# Shaping a minibinder against 7,8-dihydroneopterin aldolase

The binder covered a surface where a short helix, neighbouring strands and loops meet on 7,8-dihydroneopterin aldolase, a folate-pathway enzyme from a Bacteroidia bacterium. None of these binders was made or assayed, so every structure and outcome is a computed prediction.

Target sequence: MGEILIEGMRYHAYHGCYEEEAIVGNDYEVDLRMRCDTRRAEESDDVSDSVNYQIAYQLVSEQMAVRSHILEHVGRRILDALFKEFPLLHWAEVKVKKLSPAMGGVVGATCVVLSFGRERQTAD

Starting binder, 92 residues: GMTAKELRKILARKLRRYVDAGYSDDEEHTSAMFEVLDALEAFLREREGEMDPEAVARIYYRIEEARGRRGRELFRWLRRAVILLFREMRAQ

Predicted complex (target, then binder):
Amino acid sequence: MGEILIEGMRYHAYHGCYEEEAIVGNDYEVDLRMRCDTRRAEESDDVSDSVNYQIAYQLVSEQMAVRSHILEHVGRRILDALFKEFPLLHWAEVKVKKLSPAMGGVVGATCVVLSFGRERQTAD
Amino acid sequence: GMTAKELRKILARKLRRYVDAGYSDDEEHTSAMFEVLDALEAFLREREGEMDPEAVARIYYRIEEARGRRGRELFRWLRRAVILLFREMRAQ
Repeated sequence: MGEILIEGMRYHAYHGCYEEEAIVGNDYEVDLRMRCDTRRAEESDDVSDSVNYQIAYQLVSEQMAVRSHILEHVGRRILDALFKEFPLLHWAEVKVKKLSPAMGGVVGATCVVLSFGRERQTAD
Repeated sequence: GMTAKELRKILARKLRRYVDAGYSDDEEHTSAMFEVLDALEAFLREREGEMDPEAVARIYYRIEEARGRRGRELFRWLRRAVILLFREMRAQ
């Protein structure tokens, strides 16, 4: 079981419950951790035997471009897209960070962390 | 004067264009942002009597700070002003 990461993906996006968030947007940072059996790719040197992180990055970008009111919904859409695209994907964790949020005081970020793991089918 | 709906349309169009252009500090983009600041200030001036004076002062401060900036820093100050203005409009 190997782990593939994409860290520090930066976006200007328009998520949030308030109308002004849809107007002015905010800076976001997304981190992704993905677990799959990498043993075949380690031997074959073929990206089709692994989770292609260029495609994963594209999927994250597509979901960040679609506005949601809460970051949990954004994170769930990202996970759903990844698991639909990658049969090899056993588990993933997405961190969606809203940077410098407007909370009345000085706050560096608010962050939602979601994870999902599919049931293993090797016990057949 | 300008309605809240009209202000929202101006902000959405011009601010998204500025962000998409990478916060360019050339004369065309800077002039467009100054038009947004002028619209914000005009909108606020017509309605400030209905708002908390301390909140109005905080919004004006951010508008003035934005006028002294270009590029990304101009946008950051402008964004703060917009957020505060909309928050005050909801508090009424």

The target's helix presented acidic Glu19 and Glu20 beside hydrophobic Ile23 and Val24. Its strands supplied Arg10, His12, Asn26 and Asp27, and its loops added Tyr14, Tyr18 and the stretch around Ser100 and Ala102. The binder faced them mainly with helices 1 and 4. Each variant was built on, and compared with, the best design so far, called the reference. All substitutions were in the binder.

## Around target Ile23 and Val24

The first variant had glutamine in place of Leu11, glutamate in place of Ala12, tyrosine in place of Phe75 and lysine in place of Arg79. Leu11 and Ala12 had grazed target Ile23, Phe75 had rested on target His12, and Arg79 had lain against target Val24 while hydrogen-bonding to target Gly25 and Asn26. The variant ranked far worse, with no reliable binding position. Polar groups beside a hydrophobic patch may have been costly.

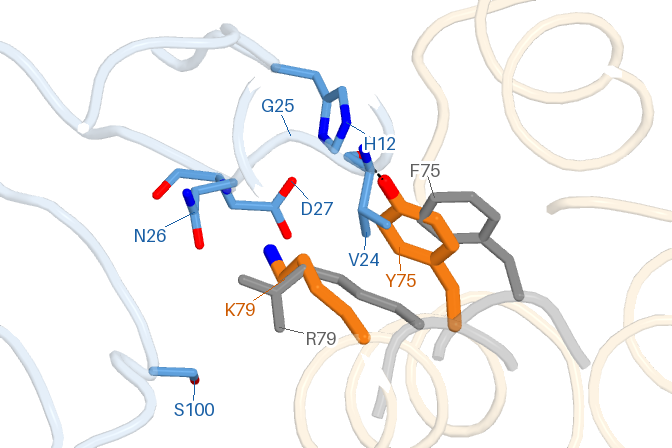
Lysine in place of Arg79 and tyrosine in place of Phe75 near target His12, Val24 and Asn26, with old side chains gray, new ones orange and target residues blue. The close-ups each come from a single predicted structure, whose polar contacts are dashed; a bond that most other predictions lack is treated as absent in the text.

Next came threonine in place of Arg8, phenylalanine in place of both Arg16 and Arg90, and tyrosine in place of Arg87. Arg8 and Arg90 had formed salt bridges with target Glu19 and Glu20, respectively, while Arg16 and Arg87 had hydrogen-bonded to the target's backbone. The modelled interaction got much weaker, and no dependable complex emerged. Stripping so much positive charge from around an acidic helix was a plausible cause.

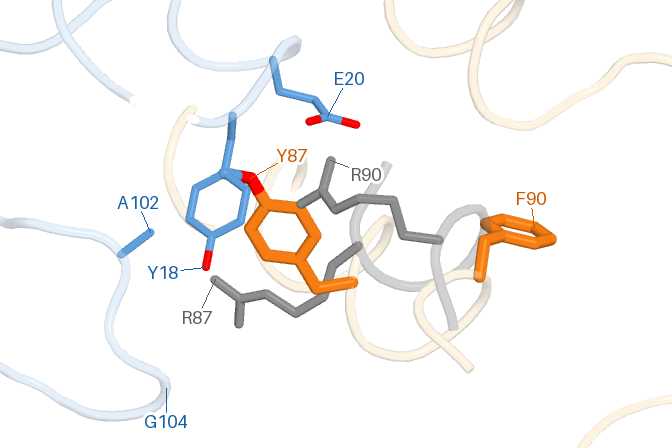
Tyrosine in place of Arg87 and phenylalanine in place of Arg90, with target Tyr18, Glu20 and Ala102.

Another variant combined valine in place of Leu15, glutamate in place of Arg80 and threonine in place of Ile83. Leu15 had skimmed target Val24, Arg80 had made no lasting contact, and Ile83 had touched target Val24 and Ala102. It was superior by the score and became the reference. Val15, Leu11 and Phe75 now packed against target Val24, while Arg79, Val82 and Thr83 did not. Thr83 still met target Ala102, and Tyr23 settled against target His12. The smaller side chains may have let helix 1 sit closer.

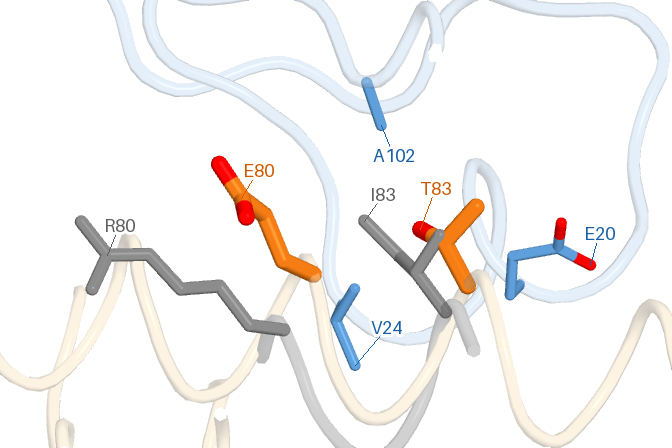
Threonine in place of Ile83 and glutamate in place of Arg80, with target Glu20, Val24 and Ala102.

Glutamine in place of Arg8 was then joined by histidine in place of Arg16, aspartate in place of Arg76 and alanine in place of Val82. Arg8 had paired with target Glu19, Arg16 had leaned on target Tyr14, and the other two had brushed the surface. This design ranked far worse. His16 gained backbone hydrogen bonds, but the Arg8 salt bridge disappeared and Tyr23 left target His12. The new bonds apparently could not offset the losses.

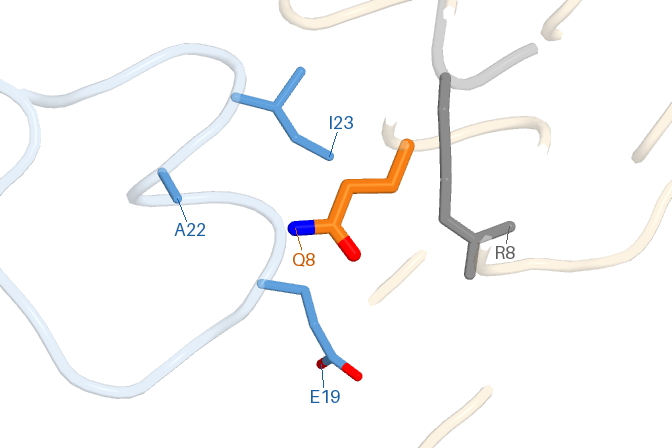
Glutamine in place of Arg8, with target Glu19, Ala22 and Ile23.

## Target His12 and the acidic edge

One variant carried glutamate in place of Tyr23, tyrosine in place of Phe75, and leucine in place of both Arg79 and Val82. Tyr23 and Phe75 had both touched target His12, Arg79 had hydrogen-bonded to target Asn26 and Ser100, and Val82 had been marginal. It was far inferior by the score and could not be placed confidently. Leucine's side chain cannot donate hydrogen bonds, and glutamate lacks a ring for packing, so either loss could have contributed.

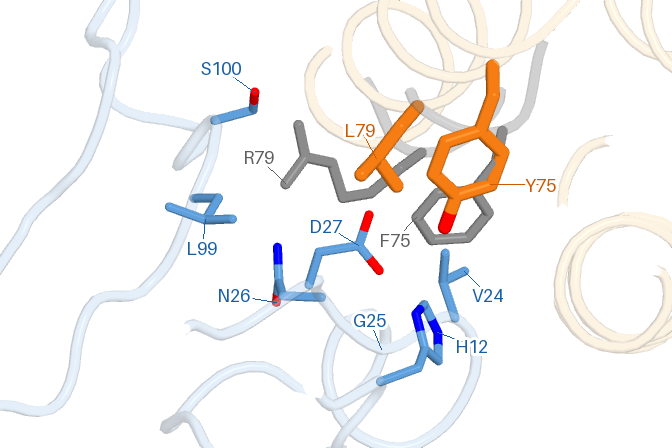
Leucine in place of Arg79 and tyrosine in place of Phe75, with target His12, Asn26 and Ser100.

Glutamine in place of Arg76 was paired with glutamate in place of Arg90. Arg76 had grazed target Ser100, whereas Arg90 had packed against target Tyr18 and formed a salt bridge with target Glu20. The modelled interaction got weaker. Gln76 stayed peripheral and Glu90 lost contact, probably repelled by the acidic helix. Arg87 took over both partners of Arg90, which may have softened the loss.

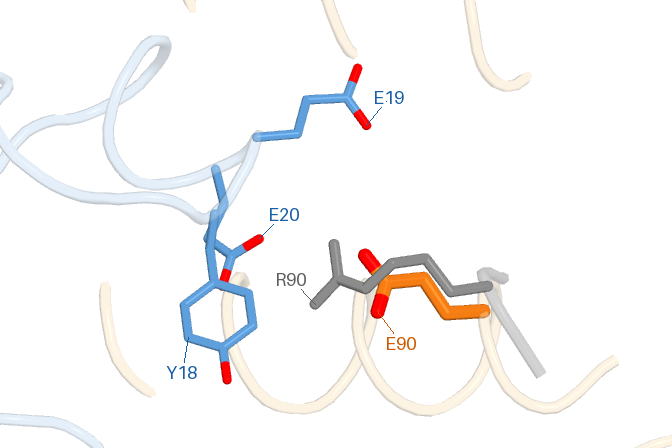
Glutamate in place of Arg90, with target Tyr18, Glu19 and Glu20.

The next pair was glutamine in place of Leu11, which had touched target Val24, and phenylalanine in place of Tyr23, which had packed against and hydrogen-bonded to target His12. The result ranked far worse and had no trustworthy pose. Losing either the hydrophobic contact or the tyrosine hydroxyl might have been responsible.

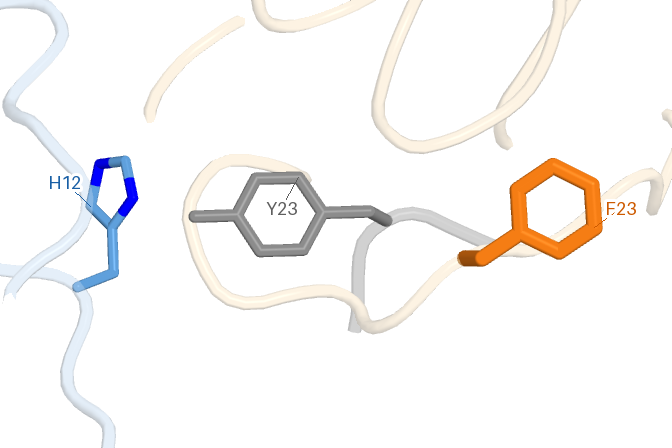
Phenylalanine in place of Tyr23 beside target His12, with the variant laid onto the earlier design's pose.

Alanine in place of Arg8 came with tryptophan in place of Phe86 and glutamine in place of Glu88. Arg8 had paired with target Glu19, Phe86 had covered target Glu19, Glu20 and Ile23, and Glu88 had no steady partner. The ranking was essentially unchanged, and the reference stayed. Ala8 touched only target Ile23, while Trp86 kept the packing and hydrogen-bonded to target Glu19. Its ring NH may have compensated for the missing salt bridge.

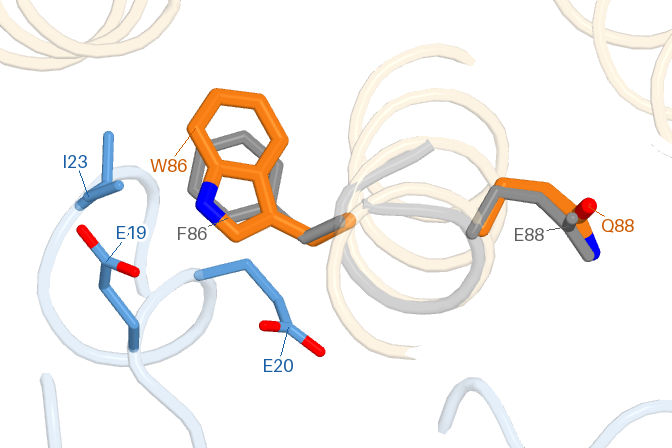
Tryptophan in place of Phe86 and glutamine in place of Glu88, with target Glu19, Glu20 and Ile23.

A further variant had alanine in place of both Arg16 and Arg76, isoleucine in place of Val19 and tyrosine in place of Arg72. Arg16 had touched target Tyr14, Arg76 had skimmed target Ser100, Val19 had met target His12, and Arg72 had formed a salt bridge with target Asp27. The modelled interaction became much weaker. Ile19 retained its contact and Tyr72 hydrogen-bonded to target Asp27, but neither alanine reached the target. Leu11 and Phe75 also left target Val24, suggesting a looser fit overall.

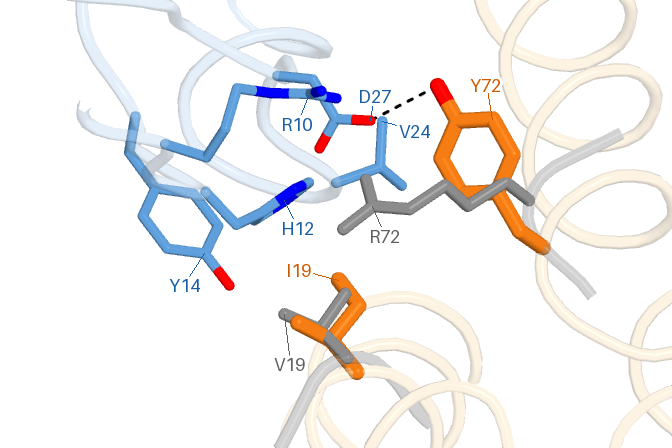
Tyrosine in place of Arg72 and isoleucine in place of Val19, with target Arg10, His12 and Asp27.

Alanine in place of Arg8 and tryptophan in place of Phe86, both facing target Glu19 and Ile23, returned with methionine in place of Ile59, which lay off the interface in helix 3. This combination was inferior by the score. Trp86 packed without its hydrogen bond, Ala8 barely reached the target, and Tyr23 lost its packing against target His12. The lost salt bridge perhaps went uncompensated, though the contacts did not reveal what Met59 did.

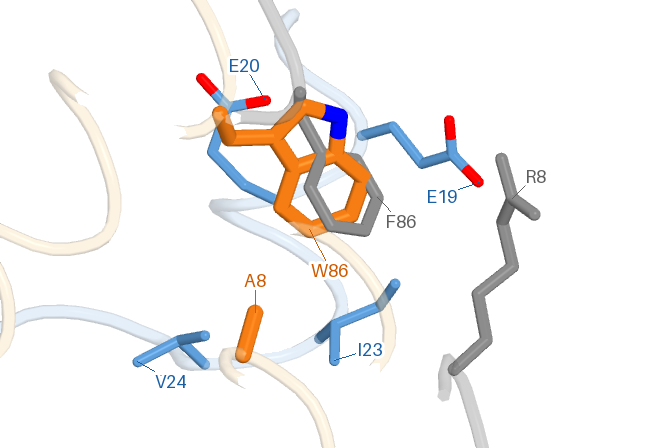
Tryptophan in place of Phe86 and alanine in place of Arg8, with target Glu19, Glu20 and Ile23.

## From target Tyr14 to the Ser100 loop

Alanine in place of both Leu11 and Val19 accompanied phenylalanine in place of Arg16 and lysine in place of Arg72. The old residues had touched target Val24, His12, Tyr14 and Asp27, respectively. The variant ranked far worse, with no convincing placement. Trimming two hydrophobic side chains may have left helix 1 poorly supported.

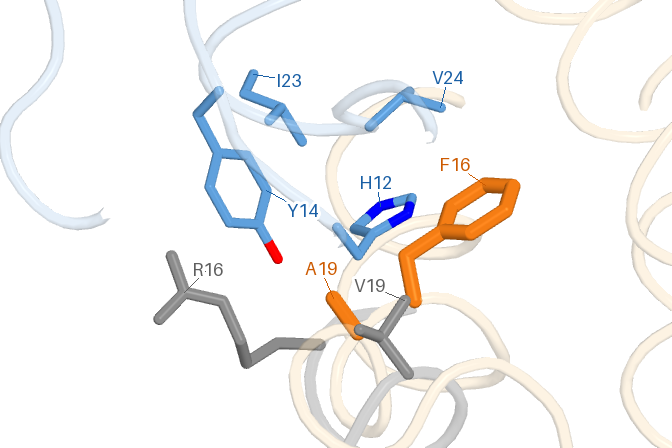
Phenylalanine in place of Arg16 and alanine in place of Val19, with target His12, Tyr14 and Val24.

Alanine in place of Arg8 and tryptophan in place of Phe86, both at the target's acidic helix, were next combined with alanine in place of Val36 and lysine in place of Arg79. Val36 had no target contact, while Arg79 had hydrogen-bonded to target Asn26 and the backbone of target Ser100. The modelled interaction got stronger, and all four substitutions entered the reference.

Lys79 kept those bonds and added one to the backbone of target Leu99. Trp86 bonded to target Glu19, and Ala12 and Val82 gained hydrophobic contacts, although Leu11, Arg16 and Tyr23 lost packing. Lysine's compact charged tip may have suited the loop's carbonyls. It was not isolated from Ala36, however, and had also appeared in the poorly ranked first variant.

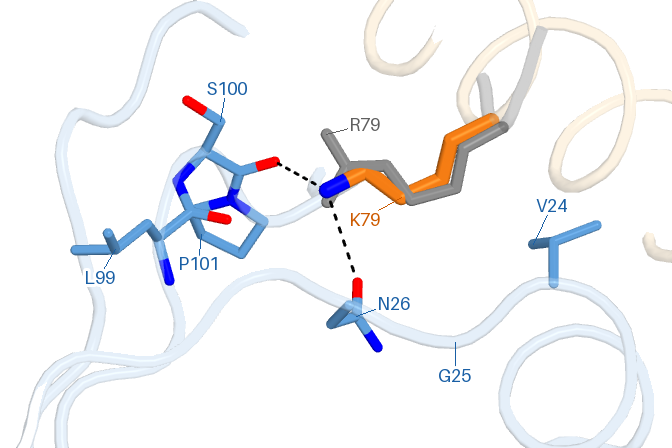
Lysine in place of Arg79, with target Asn26, Leu99 and Ser100.

Methionine in place of Phe34, off the interface in helix 2, was tried with asparagine in place of Arg76, which now rested on target Ser100. The design ranked better and became the reference. Asn76 only grazed that serine, but Lys79 and Glu80 now packed against target Ala102, and Arg16 regained target Tyr14. The benefit was probably indirect, with either substitution letting the helices settle differently.

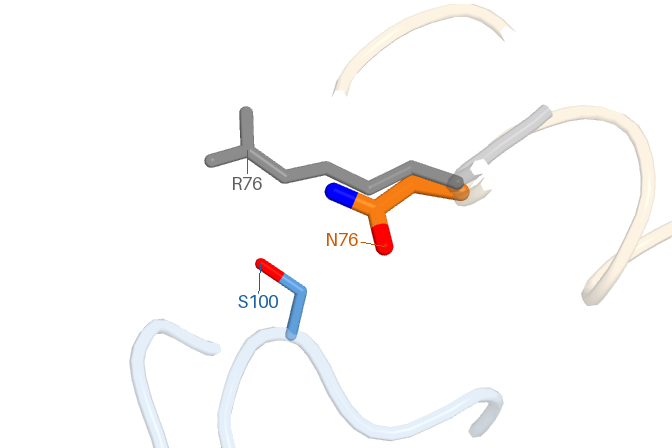
Asparagine in place of Arg76, with target Ser100.

The following variant had alanine in place of Val15, glutamine in place of Val19, histidine in place of Asn76 and methionine in place of Lys79. The valines had met target Val24 and His12, while Asn76 had skirted the loop that Lys79 bonded to. It was far inferior by the score. The binder took a different pose, with Ala15 out of contact and Met79 against target His12 and Val24. Gln19 and His76 found new hydrogen bonds, but these apparently did not replace the lost packing and loop bonds.

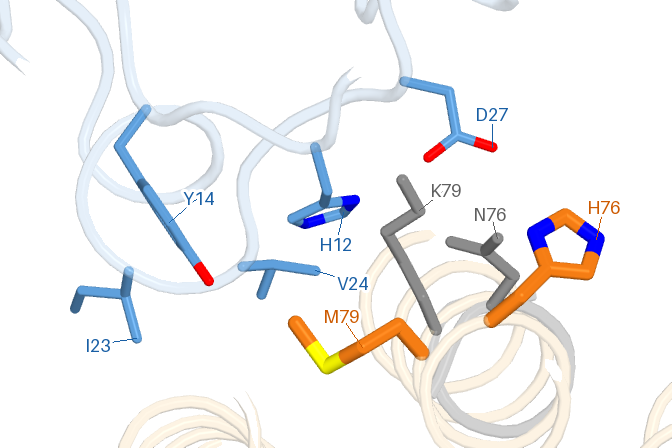
Methionine in place of Lys79 and histidine in place of Asn76 near target His12, Val24 and Asp27, with the old binder laid onto the new pose.

Glutamate in place of Lys79 and arginine in place of Glu80 swapped the charges of two residues touching target Ala102, the lysine also bonding to target Asn26, Leu99 and Ser100. The modelled interaction got far weaker. Glu79 merely packed against target Val24, Arg80 lost contact, and Arg16 and Tyr23 lost hydrogen bonds. A carboxylate cannot donate to backbone carbonyls, which likely explained part of the decline.

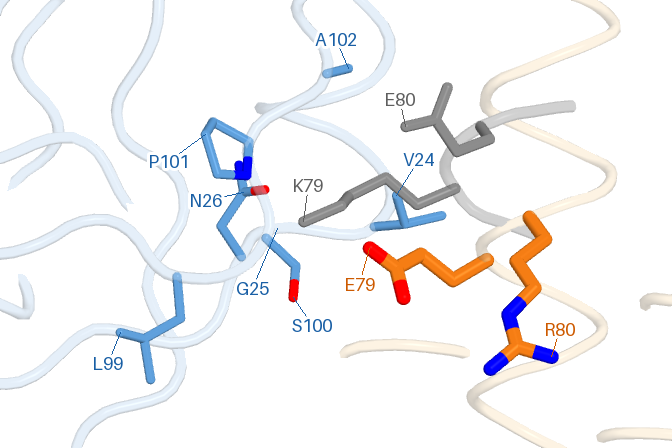
Glutamate in place of Lys79 and arginine in place of Glu80, with target Asn26, Leu99, Ser100 and Ala102.

## The strands at target Arg10 and Asp27

Phenylalanine in place of Ala8 came with methionine in place of Arg72 and leucine in place of Phe75. Ala8 had touched target Ile23, Arg72 had paired with target Asp27 despite lying near positive target Arg10, and Phe75 had spanned target His12 and Val24. This ranked far worse and yielded no reliable complex. Relieving the like-charge contact seemingly did not repay losing the salt bridge, changing the ring at 75 or adding bulk at 8.

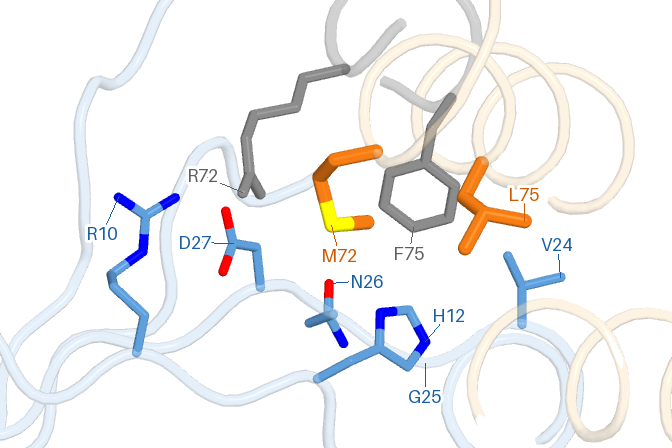
Leucine in place of Phe75 and methionine in place of Arg72, with target Arg10, His12, Val24 and Asp27.

Another set comprised tyrosine in place of Val19, serine in place of Arg72, methionine in place of Glu80 and histidine in place of Thr83. Val19 had met target His12, Arg72 had paired with target Asp27, and the other two had touched target Ala102. It proved far inferior by the score, with its placement uncertain. The larger rings may have crowded the interface, while serine could not form the salt bridge.

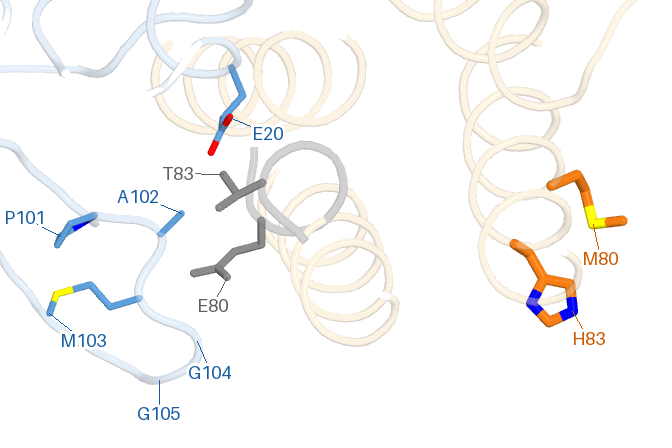
Methionine in place of Glu80 and histidine in place of Thr83 near target Glu20 and Ala102, with the variant laid onto the earlier design's pose.

Isoleucine in place of Ala32 and valine in place of Ala39, both off the interface in helix 2, accompanied lysine in place of Arg72, the partner of target Asp27. The variant ranked worse. Lys72 preserved the salt bridge and still lay near target Arg10, but Tyr23 lost its bond to target His12 and its packing against target Asp27. Extra bulk in helix 2 or the shorter lysine may have displaced it.

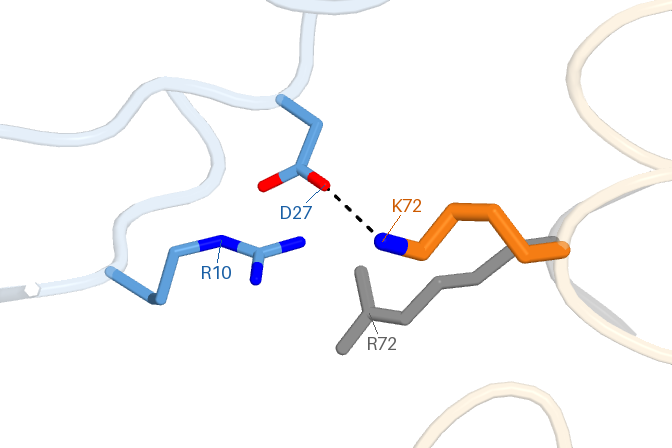
Lysine in place of Arg72, with target Arg10 and Asp27.

## What this surface asks of a binder

The best design was the one that introduced Met34 and Asn76, and it also carried Ala8, Val15, Ala36, Lys79, Glu80, Thr83 and Trp86. It ranked far better than the start, and its interface was predicted with confidence.

Final binder: GMTAKELAKILARKVRRYVDAGYSDDEEHTSAMMEALDALEAFLREREGEMDPEAVARIYYRIEEARGRRGRELFNWLKEAVTLLWREMRAQ

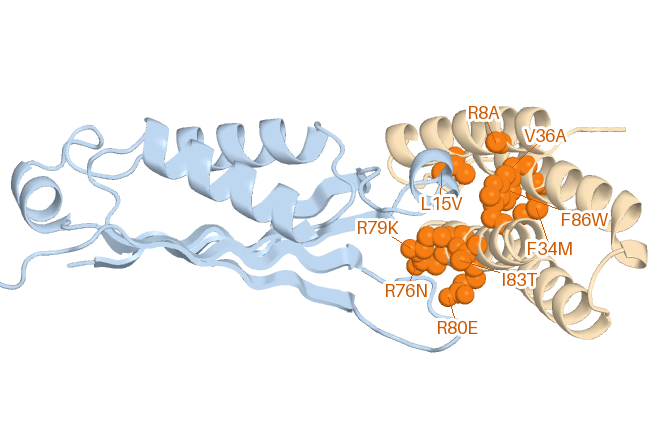
The whole final complex, with the target pale blue, the binder pale orange and side chains that differ from the start as orange spheres.

The predictions favored a close hydrophobic fit over target Ile23 and Val24, made by small Ala8, Ala12, Val15 and Val82 together with aromatic Phe75. Val19 and Phe75 covered target His12, and the Tyr23 hydroxyl bonded to target His12 and Asp27. Trp86 offered both packing and a hydrogen-bond donor at target Glu19, while Glu80 and compact Thr83 lay against target Ala102.

Around that centre, the predictions favored well-placed positive side chains: Lys79 at target Asn26 and the Leu99–Ser100 backbone, Arg72 at target Asp27, Arg90 at target Glu20 and Tyr18, and Arg16 at target Tyr14. They disfavored variants with an acid at binder position 79 or 90, a hydrophobic residue at 79, a polar one at 11, or any tested replacement of Arg16, Val19, Tyr23, Arg72 or Phe75. Because substitutions always came in groups, these preferences remained inferences about individual positions.